# A minibinder on the aromatic face of a cyclophilin-like domain

The surface this binder covers, on a cyclophilin-like domain-containing protein, is a patch of strands and loops. Tyrosines, a proline and a tryptophan make up its middle, with a glutamate and two arginines around the edge. The structures here are modeled and each outcome is a prediction drawn from a computed interface score, with nothing measured.

Target sequence: METLNPPKLRISMGAQVLTATLYDNAAARDFAALLPLTLSLQDYAGTEKISDLPARLSTQGAPTGHTPAAGDLAYYAPWGNLALFYRPFRHSAGLVVLGKLEGDVEVFRAAGPVMVKLELLP

Starting binder, 63 residues: MSLEELANRLAEAGLGDRFRDMLLDKARLAGITTPEAAFEYFSKELDPDYLKRFIKAYKRIMQ

Backbone model:
Amino acid sequence: METLNPPKLRISMGAQVLTATLYDNAAARDFAALLPLTLSLQDYAGTEKISDLPARLSTQGAPTGHTPAAGDLAYYAPWGNLALFYRPFRHSAGLVVLGKLEGDVEVFRAAGPVMVKLELLP
Amino acid sequence: MSLEELANRLAEAGLGDRFRDMLLDKARLAGITTPEAAFEYFSKELDPDYLKRFIKAYKRIMQ
Repeated sequence: METLNPPKLRISMGAQVLTATLYDNAAARDFAALLPLTLSLQDYAGTEKISDLPARLSTQGAPTGHTPAAGDLAYYAPWGNLALFYRPFRHSAGLVVLGKLEGDVEVFRAAGPVMVKLELLP
Repeated sequence: MSLEELANRLAEAGLGDRFRDMLLDKARLAGITTPEAAFEYFSKELDPDYLKRFIKAYKRIMQ
């Protein structure tokens, strides 16, 4: 059986819209099942925006860590938060990549919290 | 042992630098200043798989 097309999602931030494609892993599937979500993303470390998620994601089968790149959509398993990277960061144990943002991720570099709506695309 | 030293040793025990940094940030926001208080508080907050690692490392570090 051919696998389904990878899930895509829309990320809306005011007038700005980006899309992302989710990977085929347990955490990404659990994340997709939580959508739609409206989250207040807070800046962290000058490299990413973060928000807690309403439920923990399964990390079964995930590598022990990840070295983030700009555009990574990720989950930090120890504390259960979503992380959206607009700059690279050093290797982080417990970080599980969910997917990749498509478009100009520099829009997330702006200081202060940003409200986003995340929703699956058909 | 200071909370900062505990956090450093947890990172060295394999929980990593991001874990250390976020633990210290969360402790500061919650007004937690001692290793013992941190152990009690974060034992309620961590993912179950990471809780096991946290408890094991804490006991080894603090003995």

The binder's helix 2 supplies much of the starting interface. Its R18 and its aspartates D17 and D21 form salt bridges with target E48 and R90, respectively, while its F19, M22 and K26 gather around target W79. The binder loop carrying L46 and D47, together with Y50 on helix 4, covers the area around target P78. Each candidate is compared with the working design, meaning the best one so far.

## Around target P78 and W79

The first candidate changes L to F at position 46, in the loop after helix 3, and is disfavored by the calculation. The leucine rests against target P78 and W79, whereas the phenylalanine only grazes target R56. Binder D47 also loses its backbone hydrogen bond and packing with target P78, and binder Y50 leaves target G94. The larger ring seems to fit poorly and displace the loop, so leucine stays.

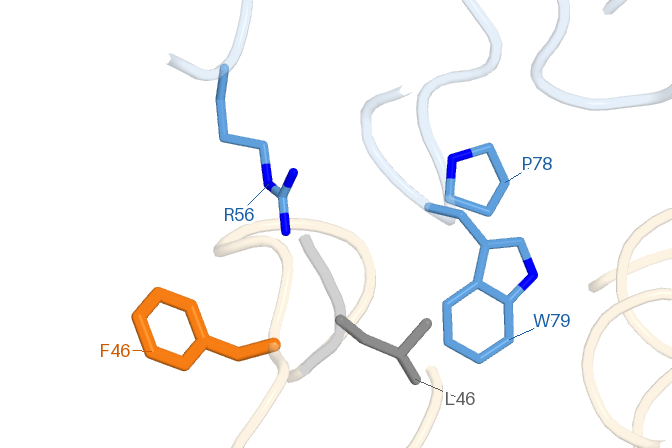
L to F at position 46, with the old side chain in gray, the new one in orange and target R56, P78 and W79 in blue. These views use one predicted model apiece and draw its polar contacts as dashes; the text follows the consensus of the predictions, so the two can differ.

Next door, D to E at position 47 is inferior by the score. The backbone hydrogen bond to target P78 survives, but the residue's packing moves from that proline to target R56, and binder Y50 loses touch with target G94. Since the charge is unchanged, the extra methylene is the likely problem. The working design keeps its aspartate.

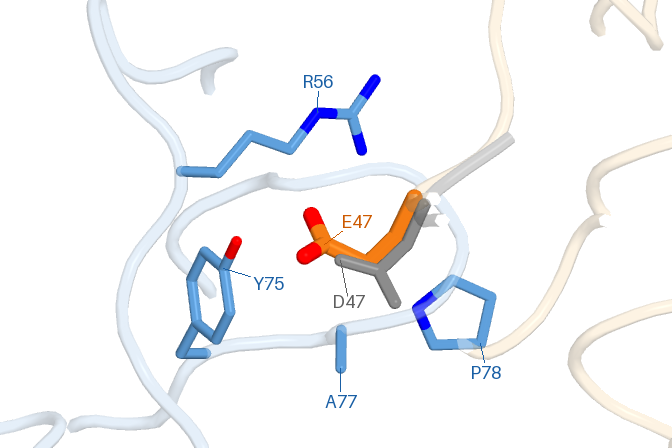
D to E at position 47, beside target R56, Y75, A77 and P78.

On helix 2, L to V at position 23 is favored by the calculation. The leucine hardly reaches target W79, yet the smaller valine packs against it. Binder D25 also gains packing on target Y44, although binder Y50 loses its contact with target G94. A shorter side chain may let the helix settle closer to the aromatic surface. V23 is carried forward.

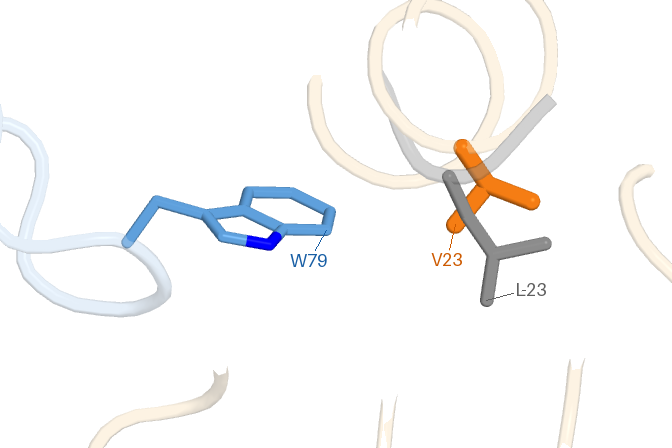
L to V at position 23, with target W79.

The same exchange in the loop, L to V at position 46, is computed to be unfavorable. Valine holds on to target W79 but gives up target P78, and binder D25 loses its new packing on target Y44. This position apparently needs enough reach to span both target rings, and L46 is retained.

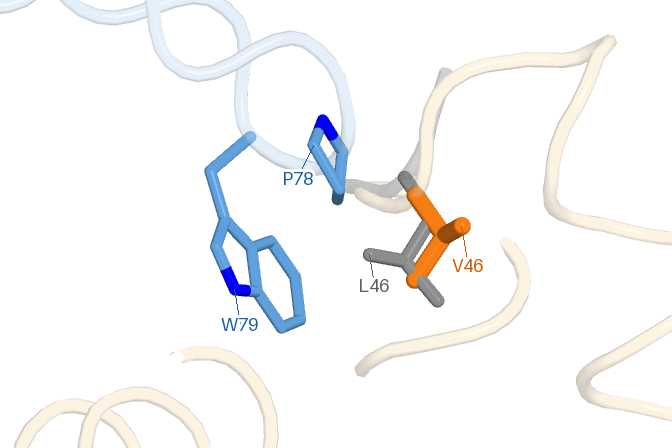
L to V at position 46, with target P78 and W79.

## The start of helix 2 and the charged edge

With D to S at position 17, the binder is more likely to bind, by the model. The aspartate's salt bridge with target R90 gives way to hydrogen bonds with the same arginine, including one through the backbone. The gain comes even though binder R18 loses its packing on target F85 and F89 and its hydrogen bond to target S92. Binder D21 already pairs with target R90, so a small, neutral partner may suit that arginine better than a second acid does. S17 joins V23 in the working design.

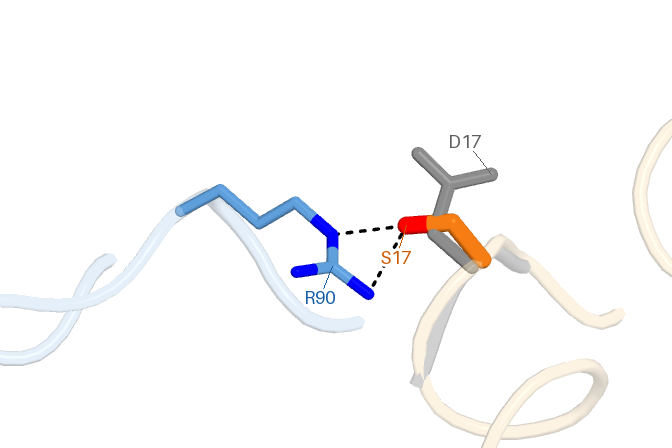
D to S at position 17, with target R90.

One residue along, R to N at position 18 is strongly disfavored by the calculation. The arginine forms a salt bridge with target E48 and lies against target Y76 and S92. With asparagine, the model cannot place the binder with any confidence. A short, neutral amide presumably supplies neither the reach nor the charge for that site, and the edit is dropped.

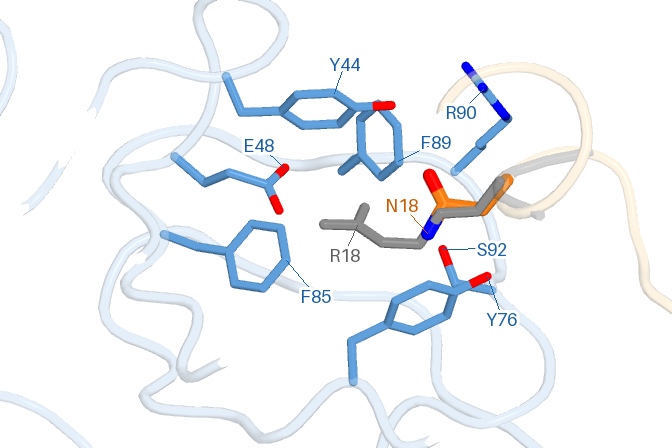
R to N at position 18, among target residues including E48, Y76, F89 and S92.

## The target loop from A77 to W79

Back in the binder's loop, D to P at position 47 is far inferior by the score. In the working design, the aspartate touches target R56 and P78 and shares a backbone hydrogen bond with the latter. The proline candidate has no reliable bound arrangement to inspect. Proline lacks an amide hydrogen and restricts the backbone, either of which could undo that pairing. D47 stays.

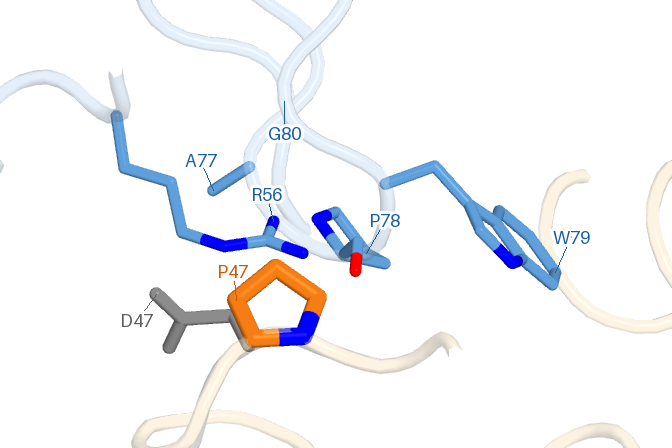
D to P at position 47, laid onto the earlier design's pose, with target R56, A77, P78, W79 and G80.

On helix 4, Y to E at position 50 leaves the binder much less likely to bind, by the model. The tyrosine covers target A77, P78 and G94, and with glutamate the docking becomes uncertain. Those target residues offer a largely nonpolar surface with no countercharge, probably a poor place to bury a carboxylate. The edit is not kept.

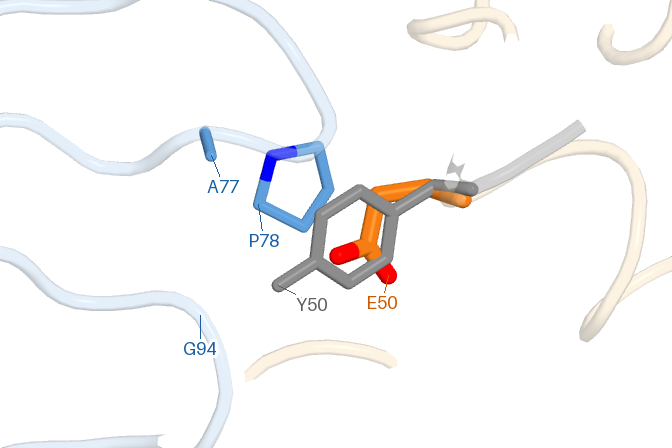
Y to E at position 50, with target A77, P78 and G94.

Changing K to A at position 26, on helix 2, is computed to be highly unfavorable. The lysine lies against target W79, while alanine makes no lasting contact with the target. Also lost are the backbone hydrogen bond from binder S17 to target R90 and a hydrogen bond from binder E45 to target W79. A lysine can lay its methylenes along an indole and bring its charge near the ring face, which may explain why K26 is worth keeping.

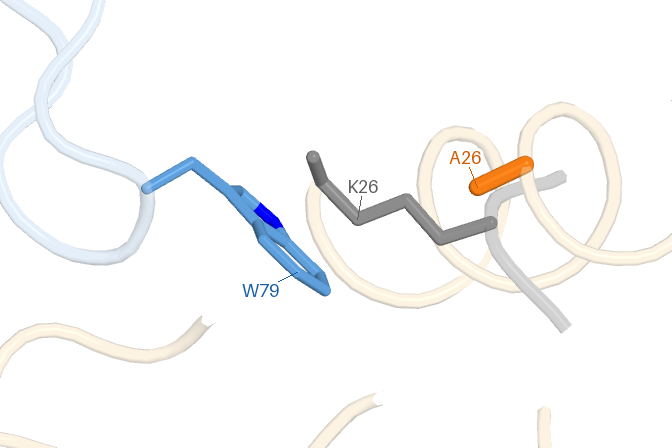
K to A at position 26, with target W79.

Another candidate changes Y to L at position 50, and the calculation disfavors it heavily. The tyrosine's packing over target A77, P78 and G94 gives way to a complex the model cannot settle on. Leucine is nonpolar, so hydrophobicity alone appears insufficient here, and the broad, flat face of a ring may be what counts. The working design is unchanged.

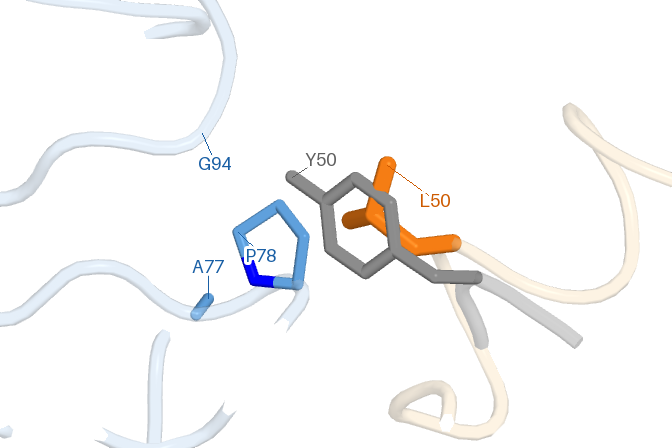
Y to L at position 50, beside target A77, P78 and G94.

In the loop, L to P at position 46 comes out far inferior by the score. Like valine, proline keeps target W79 and loses target P78, and here binder E45 also loses its hydrogen bond to target W79. The larger penalty may reflect a constrained backbone on top of the shorter reach. Leucine remains.

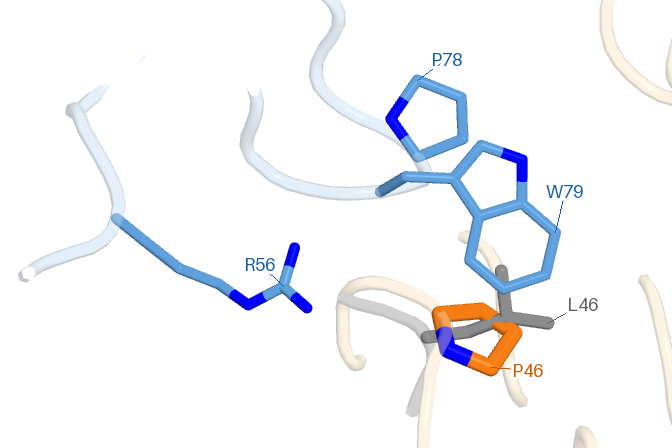
L to P at position 46, with target R56, P78 and W79.

Changing Y to W at position 50 is computed to be favorable. Tryptophan preserves the tyrosine's contacts with target A77, P78 and G94 and extends to target A93. Taken with the glutamate and leucine results, this suggests that these small target residues form a shallow platform, best covered by a wide aromatic ring. The working design now carries S17, V23 and W50.

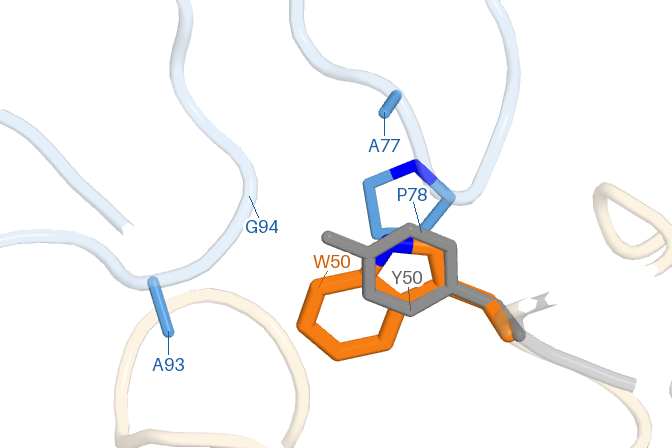
Y to W at position 50, with target A77, P78, A93 and G94.

## Helix 2 and the binder's loops

The calculation strongly disfavors D to V at position 21, on helix 2. The salt bridge with target R90 disappears, and valine leans on target Y44 instead. Binder M22 gains a backbone hydrogen bond to that tyrosine, but binder D25 loses its own hydrogen bond to it, and binder S17 loses its backbone bond to target R90. With serine at binder position 17, this edit removes the remaining acid paired with that arginine, a loss the new packing apparently cannot repay. D21 stays.

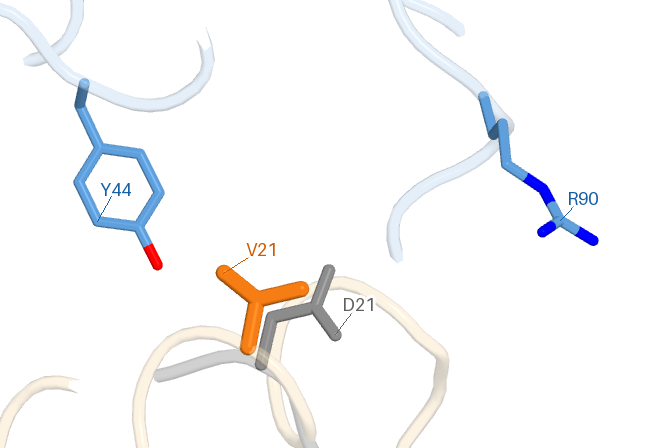
D to V at position 21, with target Y44 and R90.

In the loop before helix 2, L to V at position 15 gives a candidate much less likely to bind, by the model. Both side chains merely brush target A93, so the contacts do not explain the result. The leucine may support the binder's own fold, though that is conjecture. It is retained.

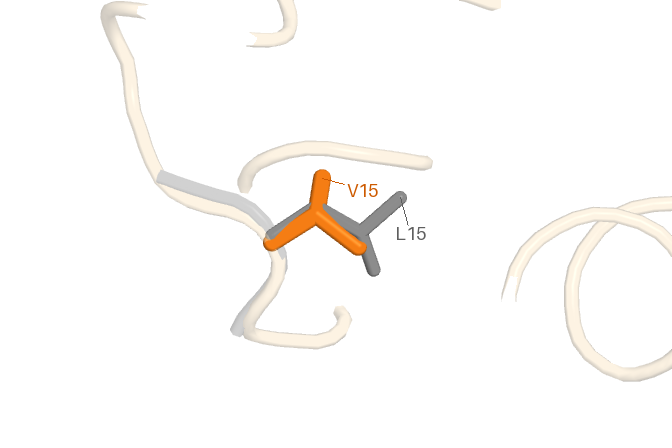
L to V at position 15, with no target residue close enough to be drawn.

L to F at position 46 comes up again, now alongside S17, V23 and W50, and is inferior by the score. This time the phenylalanine does rest on target W79, and binder P48 picks up a contact with target R56, but the leucine's packing on target P78 is still missing. Every replacement tried here loses that contact, which suggests that leucine is preferred for touching both rings at once. The edit is set aside.

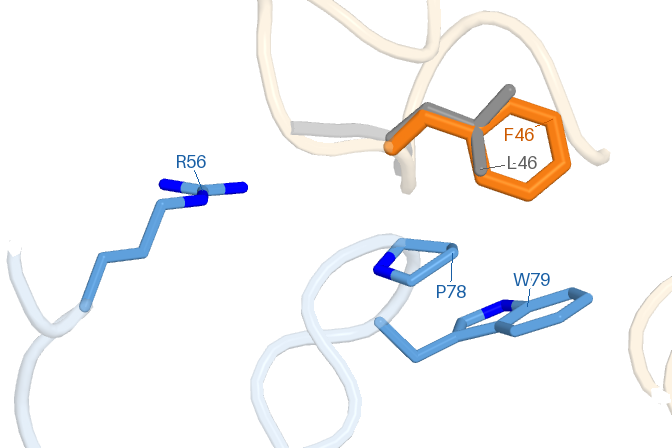
L to F at position 46, near target R56, P78 and W79.

Near the start of helix 2, R to G at position 18 is computed to be very unfavorable. In the current working design, the arginine pairs with target E48, packs against target Y76, F89 and S92, and again hydrogen-bonds to that serine. Glycine only skims target Y76 and R90.

The effects spread along the interface. Binder F19 and V23 come off target W79 and binder M22 leaves target Y44, while binder Y41 and E45 move onto that tryptophan. Together with the asparagine result, this suggests that the arginine sets the position of the whole helix, which glycine may also destabilize. R18 is kept.

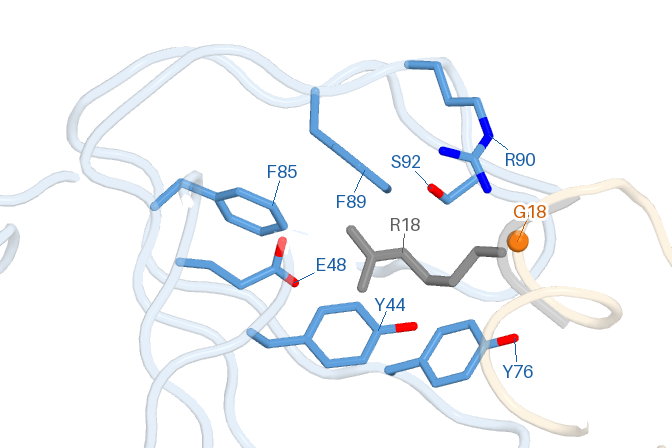
R to G at position 18, among target residues including E48, Y76, F89, R90 and S92.

## Helix 3 and its neighbors

On helix 3, F to R at position 42 is heavily disfavored by the calculation. The phenylalanine sits against target W79 in the working design, whereas arginine finds no stable partner on the target. The edit removes part of the nonpolar enclosure around that tryptophan and may also push a charge between the binder's helices. F42 remains.

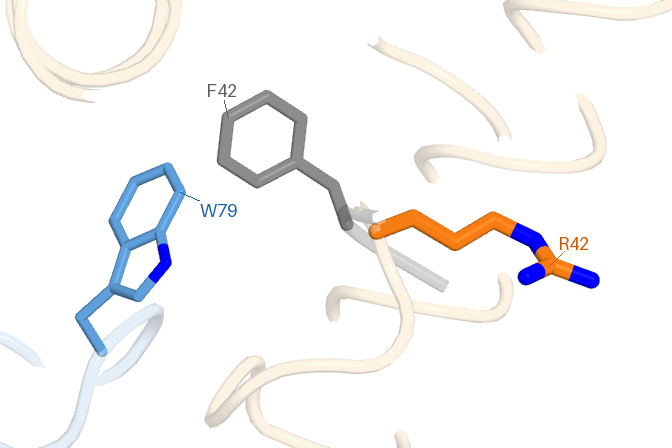
F to R at position 42, with target W79.

Toward the end of helix 2, R to K at position 28 is about even by the score. Neither side chain makes a persistent contact with the target, and both are positive, so the interface probably sees little difference. The working design keeps R28.

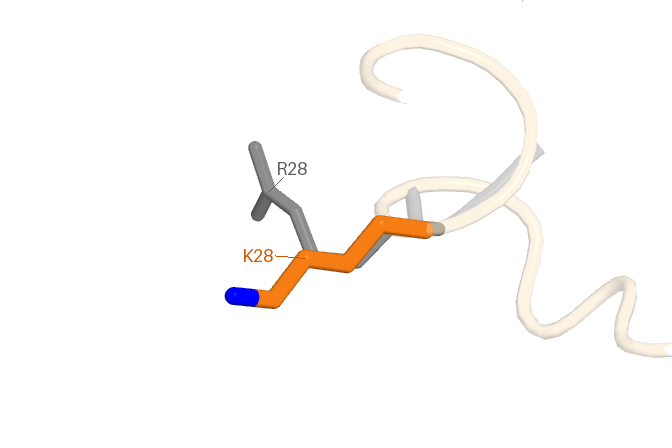
R to K at position 28, with no target residue near enough to show.

In the loop after helix 3, D to G at position 47 makes the binder less likely to bind, by the model. Glycine preserves the backbone hydrogen bond with target P78 but loses the aspartate's packing against it. Glutamate also keeps the bond and loses that packing, so the backbone bond alone seems insufficient. Aspartate may both fit against the proline and steady the turn into helix 4, and it stays.

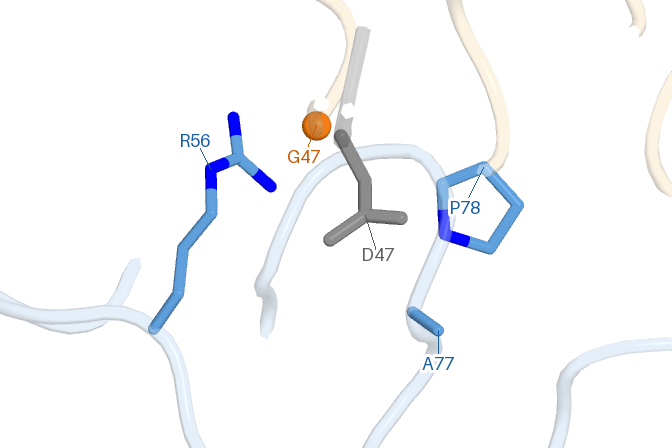
D to G at position 47, with target R56, A77 and P78.

## The interface as a whole

The best design of the series combines D to S at position 17, L to V at position 23 and Y to W at position 50. It is far superior to the starting design by the score, and its interface is predicted with confidence.

Final sequence: MSLEELANRLAEAGLGSRFRDMVLDKARLAGITTPEAAFEYFSKELDPDWLKRFIKAYKRIMQ

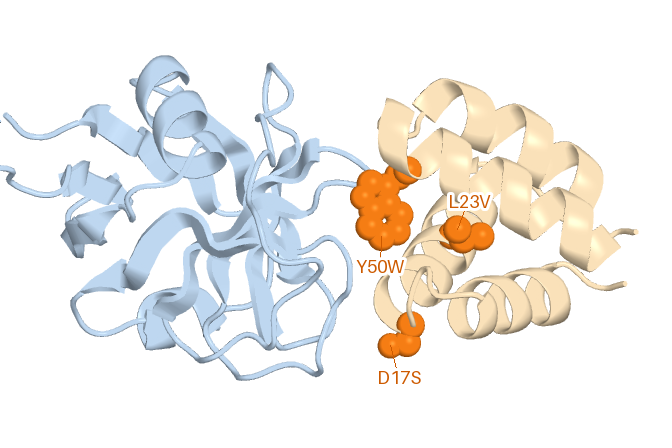
The whole final complex, with the target in pale blue, the binder in pale orange and the side chains that differ from the start as orange spheres.

At the center of this site, the predictions favor a binder that surrounds target W79 with well-fitted side chains: F19, M22, a compact V23, the long K26, F42 and L46. Binder F19 and M22 also engage target Y76, and binder M22 and D25 meet target Y44, although no edit tests those three positions. Around target P78, the preference is for a leucine at binder position 46, an aspartate at 47 that both packs and pairs through its backbone, and a broad aromatic at 50, with tryptophan the best of those tried.

At the charged edge, the predictions favor an arginine at binder position 18 to reach target E48, and an acid at 21 with a small hydrogen-bonding residue at 17 to hold target R90. They disfavor shortening binder R18 or K26, making position 21 nonpolar, putting arginine at 42, placing proline at 46 or 47, changing side-chain size at either of those loop positions, and removing the ring at 50. They also favor leucine over valine at binder position 15, even though that residue scarcely meets the target.